Refining an antibody Fv against a CFEM domain-containing protein

The target is a CFEM domain-containing protein from Dothideomycetes: MKSFAILAVVGVALAQDAGSLPQCGQTCVNNMIAIAQSSFGCSSGDVACYCSNQDFGYGVRDCAREACGSDAVAAQVISYGATYCAGE

The starting Fv, numbered sequentially along each chain, is: VH: QVQLVQSGAEVKKPGASVKVSCKAFGYTSTRSEIHWVRQAPGQGLEWVGWIRLKSGKTNYAQKFQGRVTMTRDTSISTAYMELSRLRSDDTAVYYCARDGSWAGSLEIWGQGTMVTVSS VL: DIQMTQSPSSVSASVGDRVTIACRASESVYGALNWYQQRPGKAPQLLIYAAKHLASGVPSRFSGSGSGTDFTLTINSLQPEDFATYYCQQVFLSPYTFGGGTKLEIK

Predicted complex (target, then binder):
Amino acid sequence: MKSFAILAVVGVALAQDAGSLPQCGQTCVNNMIAIAQSSFGCSSGDVACYCSNQDFGYGVRDCAREACGSDAVAAQVISYGATYCAGE
Amino acid sequence: QVQLVQSGAEVKKPGASVKVSCKAFGYTSTRSEIHWVRQAPGQGLEWVGWIRLKSGKTNYAQKFQGRVTMTRDTSISTAYMELSRLRSDDTAVYYCARDGSWAGSLEIWGQGTMVTVSS
Amino acid sequence: DIQMTQSPSSVSASVGDRVTIACRASESVYGALNWYQQRPGKAPQLLIYAAKHLASGVPSRFSGSGSGTDFTLTINSLQPEDFATYYCQQVFLSPYTFGGGTKLEIK
Repeated sequence: MKSFAILAVVGVALAQDAGSLPQCGQTCVNNMIAIAQSSFGCSSGDVACYCSNQDFGYGVRDCAREACGSDAVAAQVISYGATYCAGE
Repeated sequence: QVQLVQSGAEVKKPGASVKVSCKAFGYTSTRSEIHWVRQAPGQGLEWVGWIRLKSGKTNYAQKFQGRVTMTRDTSISTAYMELSRLRSDDTAVYYCARDGSWAGSLEIWGQGTMVTVSS
Repeated sequence: DIQMTQSPSSVSASVGDRVTIACRASESVYGALNWYQQRPGKAPQLLIYAAKHLASGVPSRFSGSGSGTDFTLTINSLQPEDFATYYCQQVFLSPYTFGGGTKLEIK
């Protein structure tokens, strides 16, 4: 039917998948999704496309290690990313 | 389709240095980290360190700090590990491996380079 | 450094058996744990990453579980090609240490 609330769909997907992470992790994941759309040529919401480029995972890993201030938080973000790309 | 091919076996005397190369064939992201892992005869795996191909940033196990140097030449897709002041307990197969996933998993491994240190 | 202890150090098993290999970290590594298989004379090969995810091309008879300090690799219905040495590795905190290995032998 009518799902022309495109921003809402993207927002819901990001909130559900990333919303349980600390803020630094949410920022890292969202930034790499934006890069996947702008630089990898992926359509919004196309998780298979995001994850097919290794730089998606490397970018989240590097961002988490630099931005999250602790190894435990970075590991949480990286583990989320591994599950996110494992074919959900 | 990615392969890592390492330089050939080396025999060295104590006190010398060795430099092992690891050339990547096929696509490899410059954001990849090349790890080095060694295995003494009949023993387990020991992590030596990594080098990030784009920046050249390195991370070494403390045990090797001061004796190991990792470098790379991105123009020929090659990483290097140099180990100095060799001793007999450095005798091992030295593997390079590329990380390829989120958790630092070592997806692609080279064939190994045997380094023998004997007087 | 985080110490990784594998048990048992060796196991004898028959084709068709189920085998469980344990790996314990000296402190929490959360989910940052990988498993590798190494056949004699060969380089290691990745089996499991992030404690529980199968690497590409790995048969479904392999599975990983655990978090924190205690991890398990399970091999269901052993095949002849599964007789090898298995290593865990933590990738939480440098140095990224390996367990001592578990040698799986045919019996």

All structures and outcomes here are computed predictions, not measurements, and real binding may differ.

The thing to know about the first round, VH Arg52 to Tyr, VH Trp102 to Glu, VL His53 to Ser and VL Phe92 to Met, is that it is predicted to weaken binding greatly. No reliable pose emerges. In the parent sequence, meaning the best design so far, VH Trp102 of CDR-H3 lies against a largely nonpolar target patch including Phe56, Val60 and Ala82. A carboxylate probably suits this poorly, though any of the replacements could contribute.

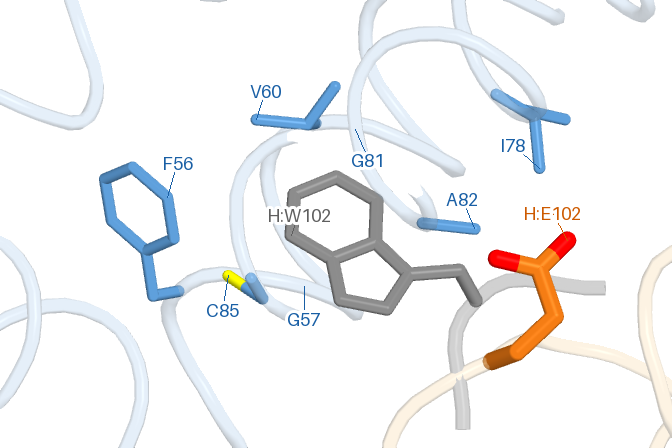
VH Trp102 (old, gray) to Glu (new, orange) is overlaid on the earlier pose, with target residues including Phe56, Val60 and Ala82 in blue. These views use one predicted model apiece and draw its polar contacts as dashes; the description keeps to bonds found in a majority of the models.

Following VH Tyr27 to Phe, VH Ser29 to Gly, VL Tyr30 to Phe and VL Tyr49 to Gly, the binder is expected to bind far less tightly. Glycine cannot make the side-chain hydrogen bond from VH Ser29 in CDR-H1 to target Asp55, and removing the framework ring of VL Tyr49 may unsettle nearby loops. Without a dependable pose, these remain guesses. The parent sequence stays.

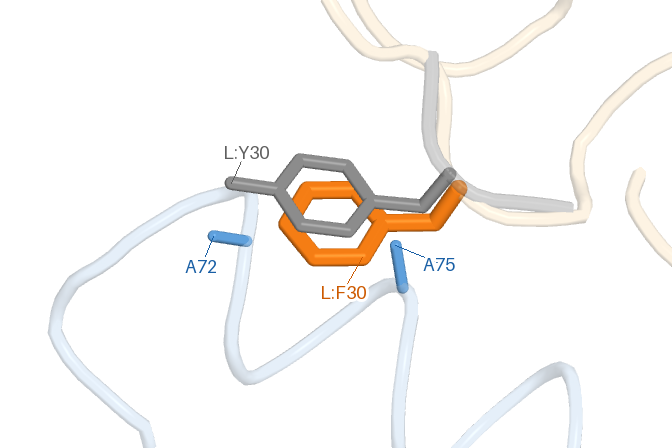
VL Tyr30 to Phe is overlaid on the earlier pose beside target Ala72 and Ala75.

Introduce VH Ser29 to Gly, VH Arg31 to Tyr, VL Phe92 to Leu and VL Leu93 to Tyr, and what you get is a steep decline in predicted binding, so none is kept. VH Arg31 in CDR-H1 forms a salt bridge with target Asp55 that neutral tyrosine cannot reproduce. That may matter, but the variant's placement is uncertain.

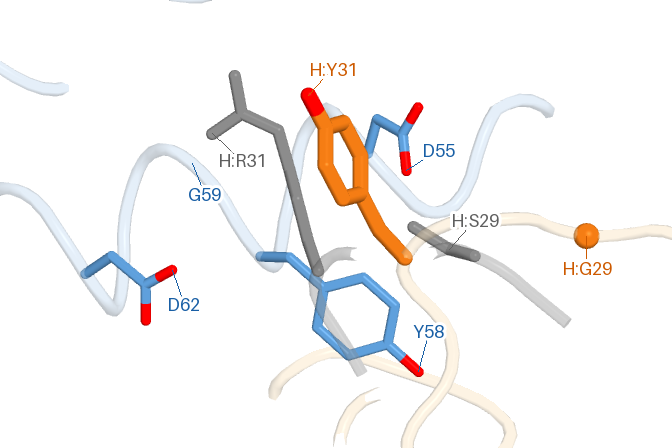
VH Arg31 to Tyr and VH Ser29 to Gly appear with target Asp55, Tyr58 and Asp62.

If VH Ala103 to Gly and VL His53 to Asn are engineered in, the target is predicted to find an essentially unchanged partner. In CDR-L2, the asparagine still rests against target Ala86 but loses histidine's hydrogen bond and packing with target Thr83. VH position 103 only grazes the target either way. The parent sequence is retained.

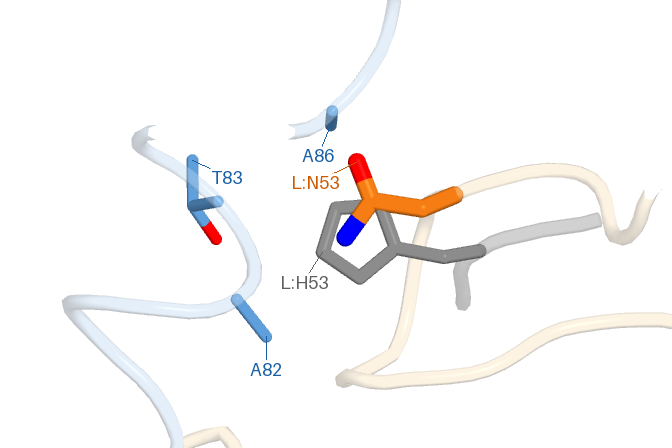
VL His53 to Asn appears with target Ala82, Thr83 and Ala86.

The thing to know about VH Ser29 to Ala, VH Arg31 to Phe and VL Phe92 to Tyr is that together they sharply weaken the modelled interaction. No clear pose forms, and the set is dropped. Again both polar partners of target Asp55 are removed, suggesting that this acid is poorly served by nonpolar neighbours.

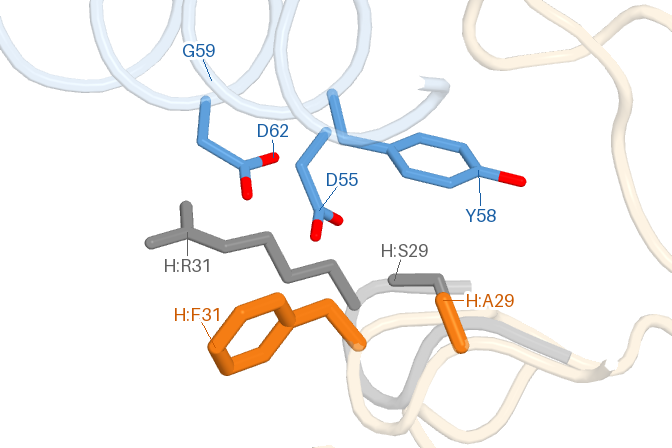
VH Arg31 to Phe and VH Ser29 to Ala are overlaid on the earlier pose near target Asp55 and Tyr58.

Following VH Ser29 to Phe, VH Arg31 to Lys, VH Arg52 to Lys and VH Arg98 to Gly, predicted binding is much looser, and the parent sequence stands. Lysine keeps the charge of the arginines that pair with target Asp55 and Asp62, but lacks their reach and forked geometry. With no trustworthy pose, the bulky phenylalanine or the glycine at the base of CDR-H3 could equally be responsible.

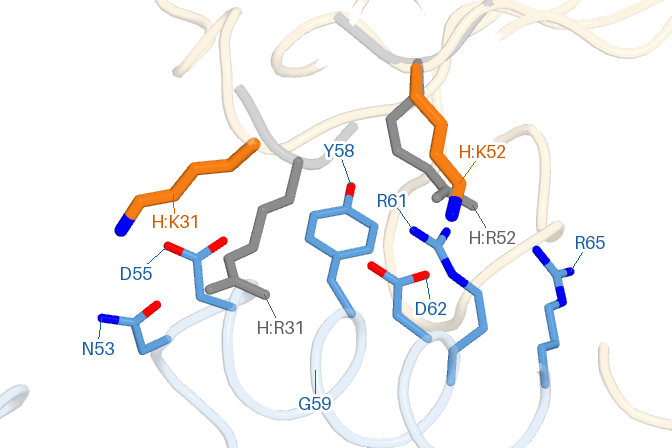
VH Arg31 to Lys and VH Arg52 to Lys are overlaid on the earlier pose near target Asp55, Arg61, Asp62 and Arg65.

Introduce VH Ser32 to Ile and VH Glu33 to Asp, both in CDR-H1, and you get a decline in expected binding. In the parent sequence, the serine hydrogen-bonds to target Tyr58 and the glutamate forms salt bridges with target Arg61 and Arg65. Isoleucine has no hydroxyl and aspartate may fall short, although the new pose is unresolved. Neither is kept.

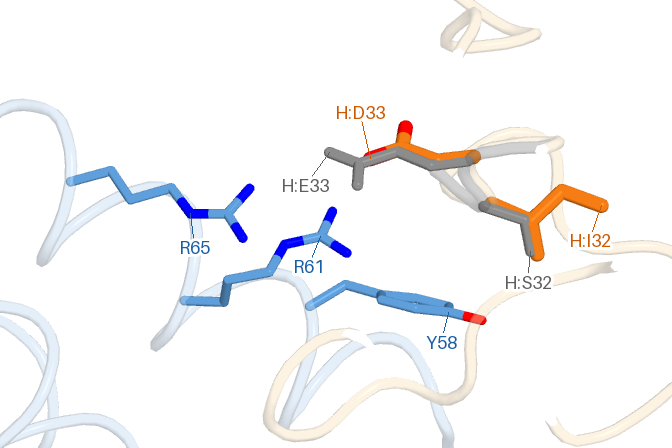
VH Glu33 to Asp and VH Ser32 to Ile are overlaid on the earlier pose with target Tyr58, Arg61 and Arg65.

If VH Ser29 to Met and VH Trp102 to Thr are built in, the modelled partnership is about as tight as before. Methionine finds no lasting contact, and threonine retains only target Ala82 from the tryptophan's broad patch. However, the pose shifts: VH Ser32 moves its hydrogen bond from target Tyr58 to Gln54, while VH Glu33 engages target Tyr58, perhaps compensating. The parent sequence stays.

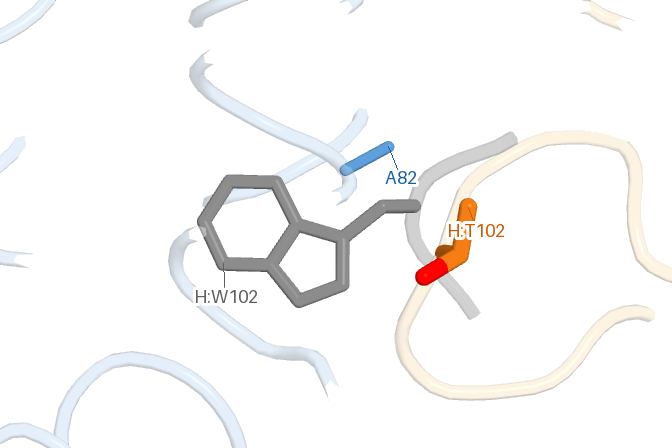
VH Trp102 to Thr appears beside target Ala82, with the old binder overlaid on the new pose.

The thing to know about VH Arg52 to Tyr, VL Gly31 to Ile and VL Leu93 to Thr is that they strengthen the predicted interaction, giving a new parent sequence. In CDR-H2, the arginine pairs with target Asp62 but sits near the positive target Arg61 and Arg65. Tyrosine hydrogen-bonds to the same acid, plausibly relieving repulsion. The CDR-L1 isoleucine reaches target Ser79 where glycine has no steady contact, and the CDR-L3 threonine meets target Ala72. The credit cannot be divided among them.

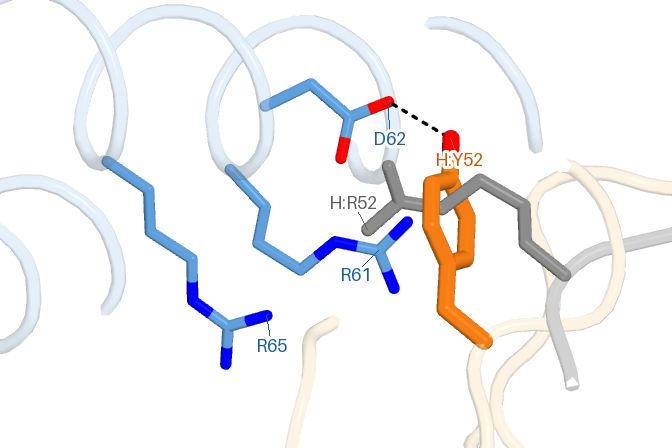
VH Arg52 to Tyr appears with target Arg61, Asp62 and Arg65.

Following VH Arg31 to Leu, VH Glu33 to Tyr and VH Trp50 to Pro, the binder is predicted to hold the target far less tightly and is set aside. It gives up the charges that pair with target Asp62, Arg61 and Arg65, and proline may distort the start of CDR-H2. No credible pose is available to separate these effects.

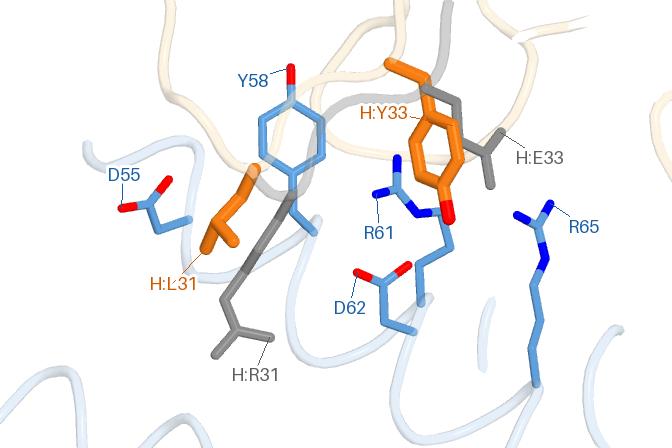
VH Arg31 to Leu and VH Glu33 to Tyr appear with target Tyr58, Arg61, Asp62 and Arg65.

Introduce VH Arg98 to His and VH Ala103 to Gly, and what you get is no real shift in computed binding. Both CDR-H3 positions seem peripheral: the first brushes target Tyr58 before and after, and the second goes from packing against target Arg61 to skimming it. The parent sequence is unchanged.

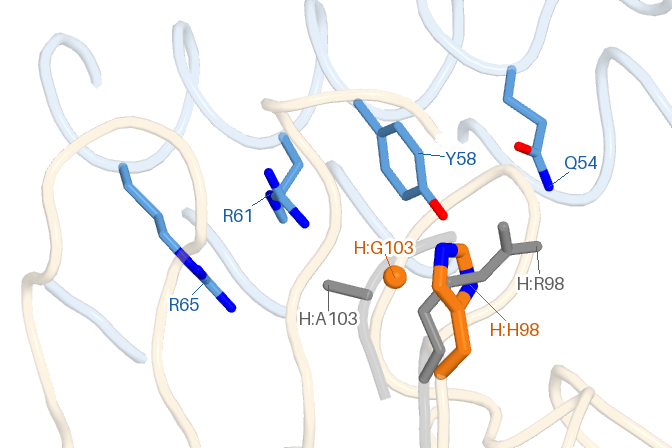
VH Ala103 to Gly and VH Arg98 to His appear with target Gln54, Tyr58 and Arg61.

If VH Gly104 to Gln and VL Phe92 to Gly are engineered in, the target is expected to find a tighter partner. Where glycine offers no stable contact, the CDR-H3 glutamine hydrogen-bonds to target Arg65 and lies against target Ile78. In CDR-L3, losing the ring leaves only glancing contact with target Ala72 and Ala75. The new contacts may outweigh that loss, or the ring may itself be a hindrance. Both replacements carry forward.

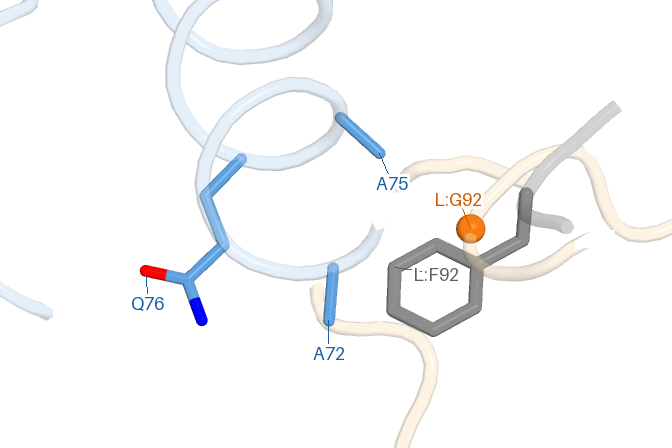
VL Phe92 to Gly appears with target Ala72, Ala75 and Gln76.

The thing to know about VH Trp102 to Ser with VL Tyr30 to Trp is that it leaves predicted binding about where it is. Either ring at VL position 30 covers target Gln76 and Ser79. The serine keeps only target Ala82, while VH Ser101 gains packing against target Gln54. The contacts do not fully explain why losing so much surface costs so little. Neither replacement is adopted.

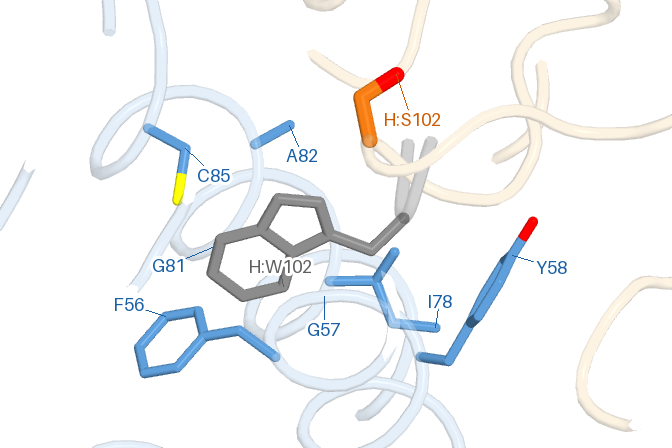
VH Trp102 to Ser appears with target Phe56, Ile78, Ala82 and Cys85.

Following VH Ala103 to Gly, VL Tyr30 to His, VL His53 to Asn and VL Gly92 to Ser, the binder is predicted to bind more tightly and becomes the parent sequence. The asparagine adds a hydrogen bond to target Thr83 while preserving packing there and on target Ala86. The new histidine keeps target Gln76 but not Ser79, and the serine remains marginal. Nearby, VH Ser101 gains a backbone hydrogen bond with target Tyr58 and VH Trp102 reaches target Ile78, perhaps because glycine lets CDR-H3 settle. The same glycine and asparagine together are neutral in the fourth round, so any benefit from them appears to depend on context.

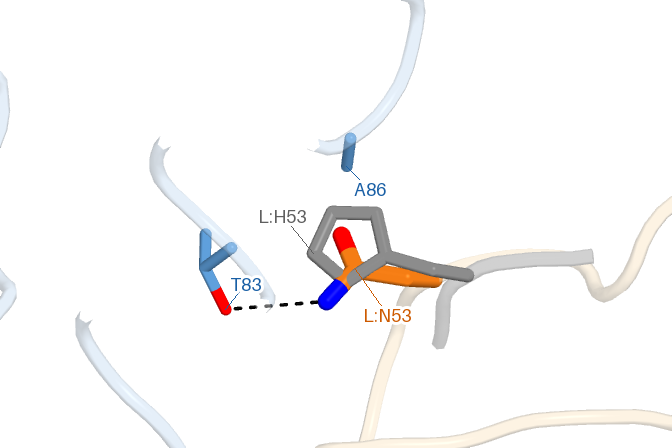
VL His53 to Asn appears with target Thr83 and Ala86.

Introduce VH Arg31 to Ser, VH Tyr52 to Arg and VL His30 to Asp, and modelled binding declines. Serine forfeits salt bridges to target Asp55 and Asp62. Arginine, replacing a tyrosine now in only light contact, regains its bridge to target Asp62 but also its proximity to target Arg61 and Arg65. The aspartate trades target Gln76 for a hydrogen bond and packing with target Tyr80, apparently too little compensation. The parent sequence stays.

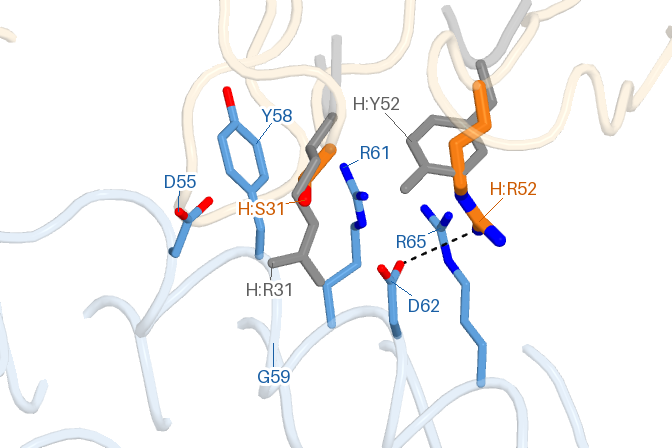
VH Arg31 to Ser and VH Tyr52 to Arg appear with target Asp55, Arg61, Asp62 and Arg65.

If just VH Tyr52 to Arg and VL His30 to Asp are built in, the target is again predicted to find a looser partner, so the decline does not require losing VH Arg31. Here the aspartate stays against target Gln76. Repulsion from target Arg61 and Arg65 is a plausible cause, though both rounds also lose VL packing against target Ser79 and Thr83. The pair is discarded.

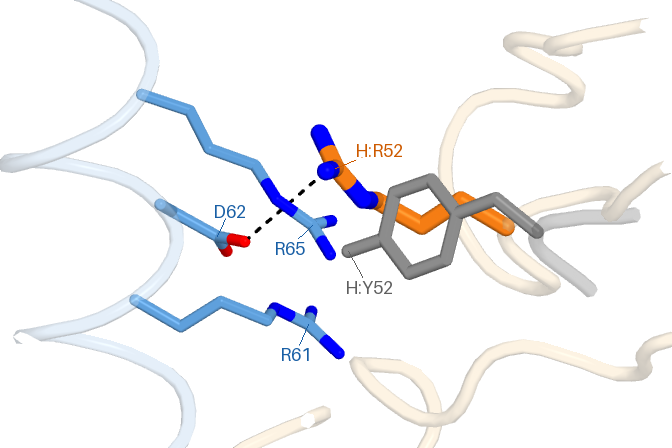
VH Tyr52 to Arg appears with target Arg61, Asp62 and Arg65.

The thing to know about VL His30 to Phe, VL Ile31 to Gly, VL Ala32 to Ser and VL Ser92 to Phe is that they greatly weaken the computed interaction. Contacts at VL positions 30 and 32 hardly change, but glycine gives up the packing against target Ser79. The restored CDR-L3 ring meets target Ala72 and Ala75, while VH Arg31 loses its bridge to target Asp55 and VH Trp102 loses target Ile78. The VL replacements may therefore disturb how VH sits. None is kept.

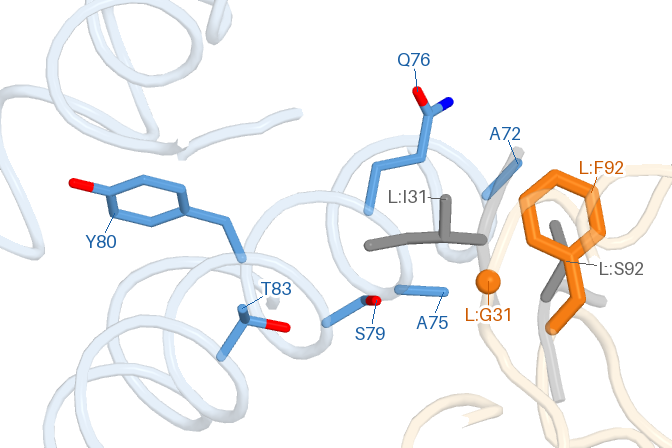
VL Ser92 to Phe and VL Ile31 to Gly appear with target Ala72, Ala75 and Ser79.

Following VH Glu33 to Arg, VH Trp102 to Asn, VL His30 to Ser and VL Val91 to Trp, expected binding is far weaker, and the parent sequence remains. The charge reversal would set an arginine against target Arg65, the glutamate's salt-bridge partner, and the new tryptophan may crowd CDR-L3. The pose is too uncertain to confirm either idea.

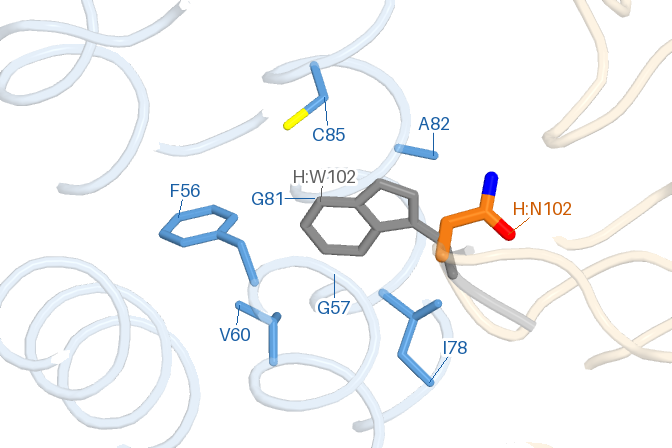
VH Trp102 to Asn appears with target Phe56, Val60, Ile78 and Ala82.

The best design comes from the fourteenth round and is predicted to bind far better than the start. It carries VH Tyr52, Gly103 and Gln104 with VL His30, Ile31, Asn53, Ser92 and Thr93: VH: QVQLVQSGAEVKKPGASVKVSCKAFGYTSTRSEIHWVRQAPGQGLEWVGWIYLKSGKTNYAQKFQGRVTMTRDTSISTAYMELSRLRSDDTAVYYCARDGSWGQSLEIWGQGTMVTVSS VL: DIQMTQSPSSVSASVGDRVTIACRASESVHIALNWYQQRPGKAPQLLIYAAKNLASGVPSRFSGSGSGTDFTLTINSLQPEDFATYYCQQVSTSPYTFGGGTKLEIK

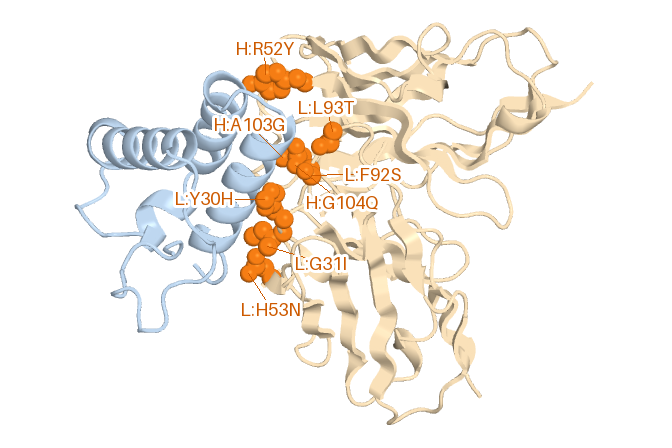
The final complex shows the target in pale blue, the binder in pale orange and side chains that differ from the start as orange spheres.

Against this target, the predictions favor complementary charges in CDR-H1: VH Arg31 for target Asp55 and Asp62, and VH Glu33 for target Arg65. Target Tyr58 takes hydrogen bonds from VH Ser32, VH Asp99 and the backbone of VH Ser101. VH Trp102 covers the nonpolar patch around target Phe56, Val60 and Ala82, although variants with serine or threonine there fare about as well. Along the target helix from Gln76 to Thr83, the favored design offers a ring at VL position 30, a branched nonpolar side chain at VL position 31 and a hydrogen-bonding amide at VL position 53.

The predictions also lean toward neutral tyrosine at VH position 52, glutamine at VH position 104 and a small residue at VL position 92, though none makes a firm contact in the final model. They argue against removing or reversing the CDR-H1 charges, returning arginine to VH position 52, and stripping VL Ile31 while restoring bulk at VL position 92. Because every round combines replacements, each single-position preference remains an inference.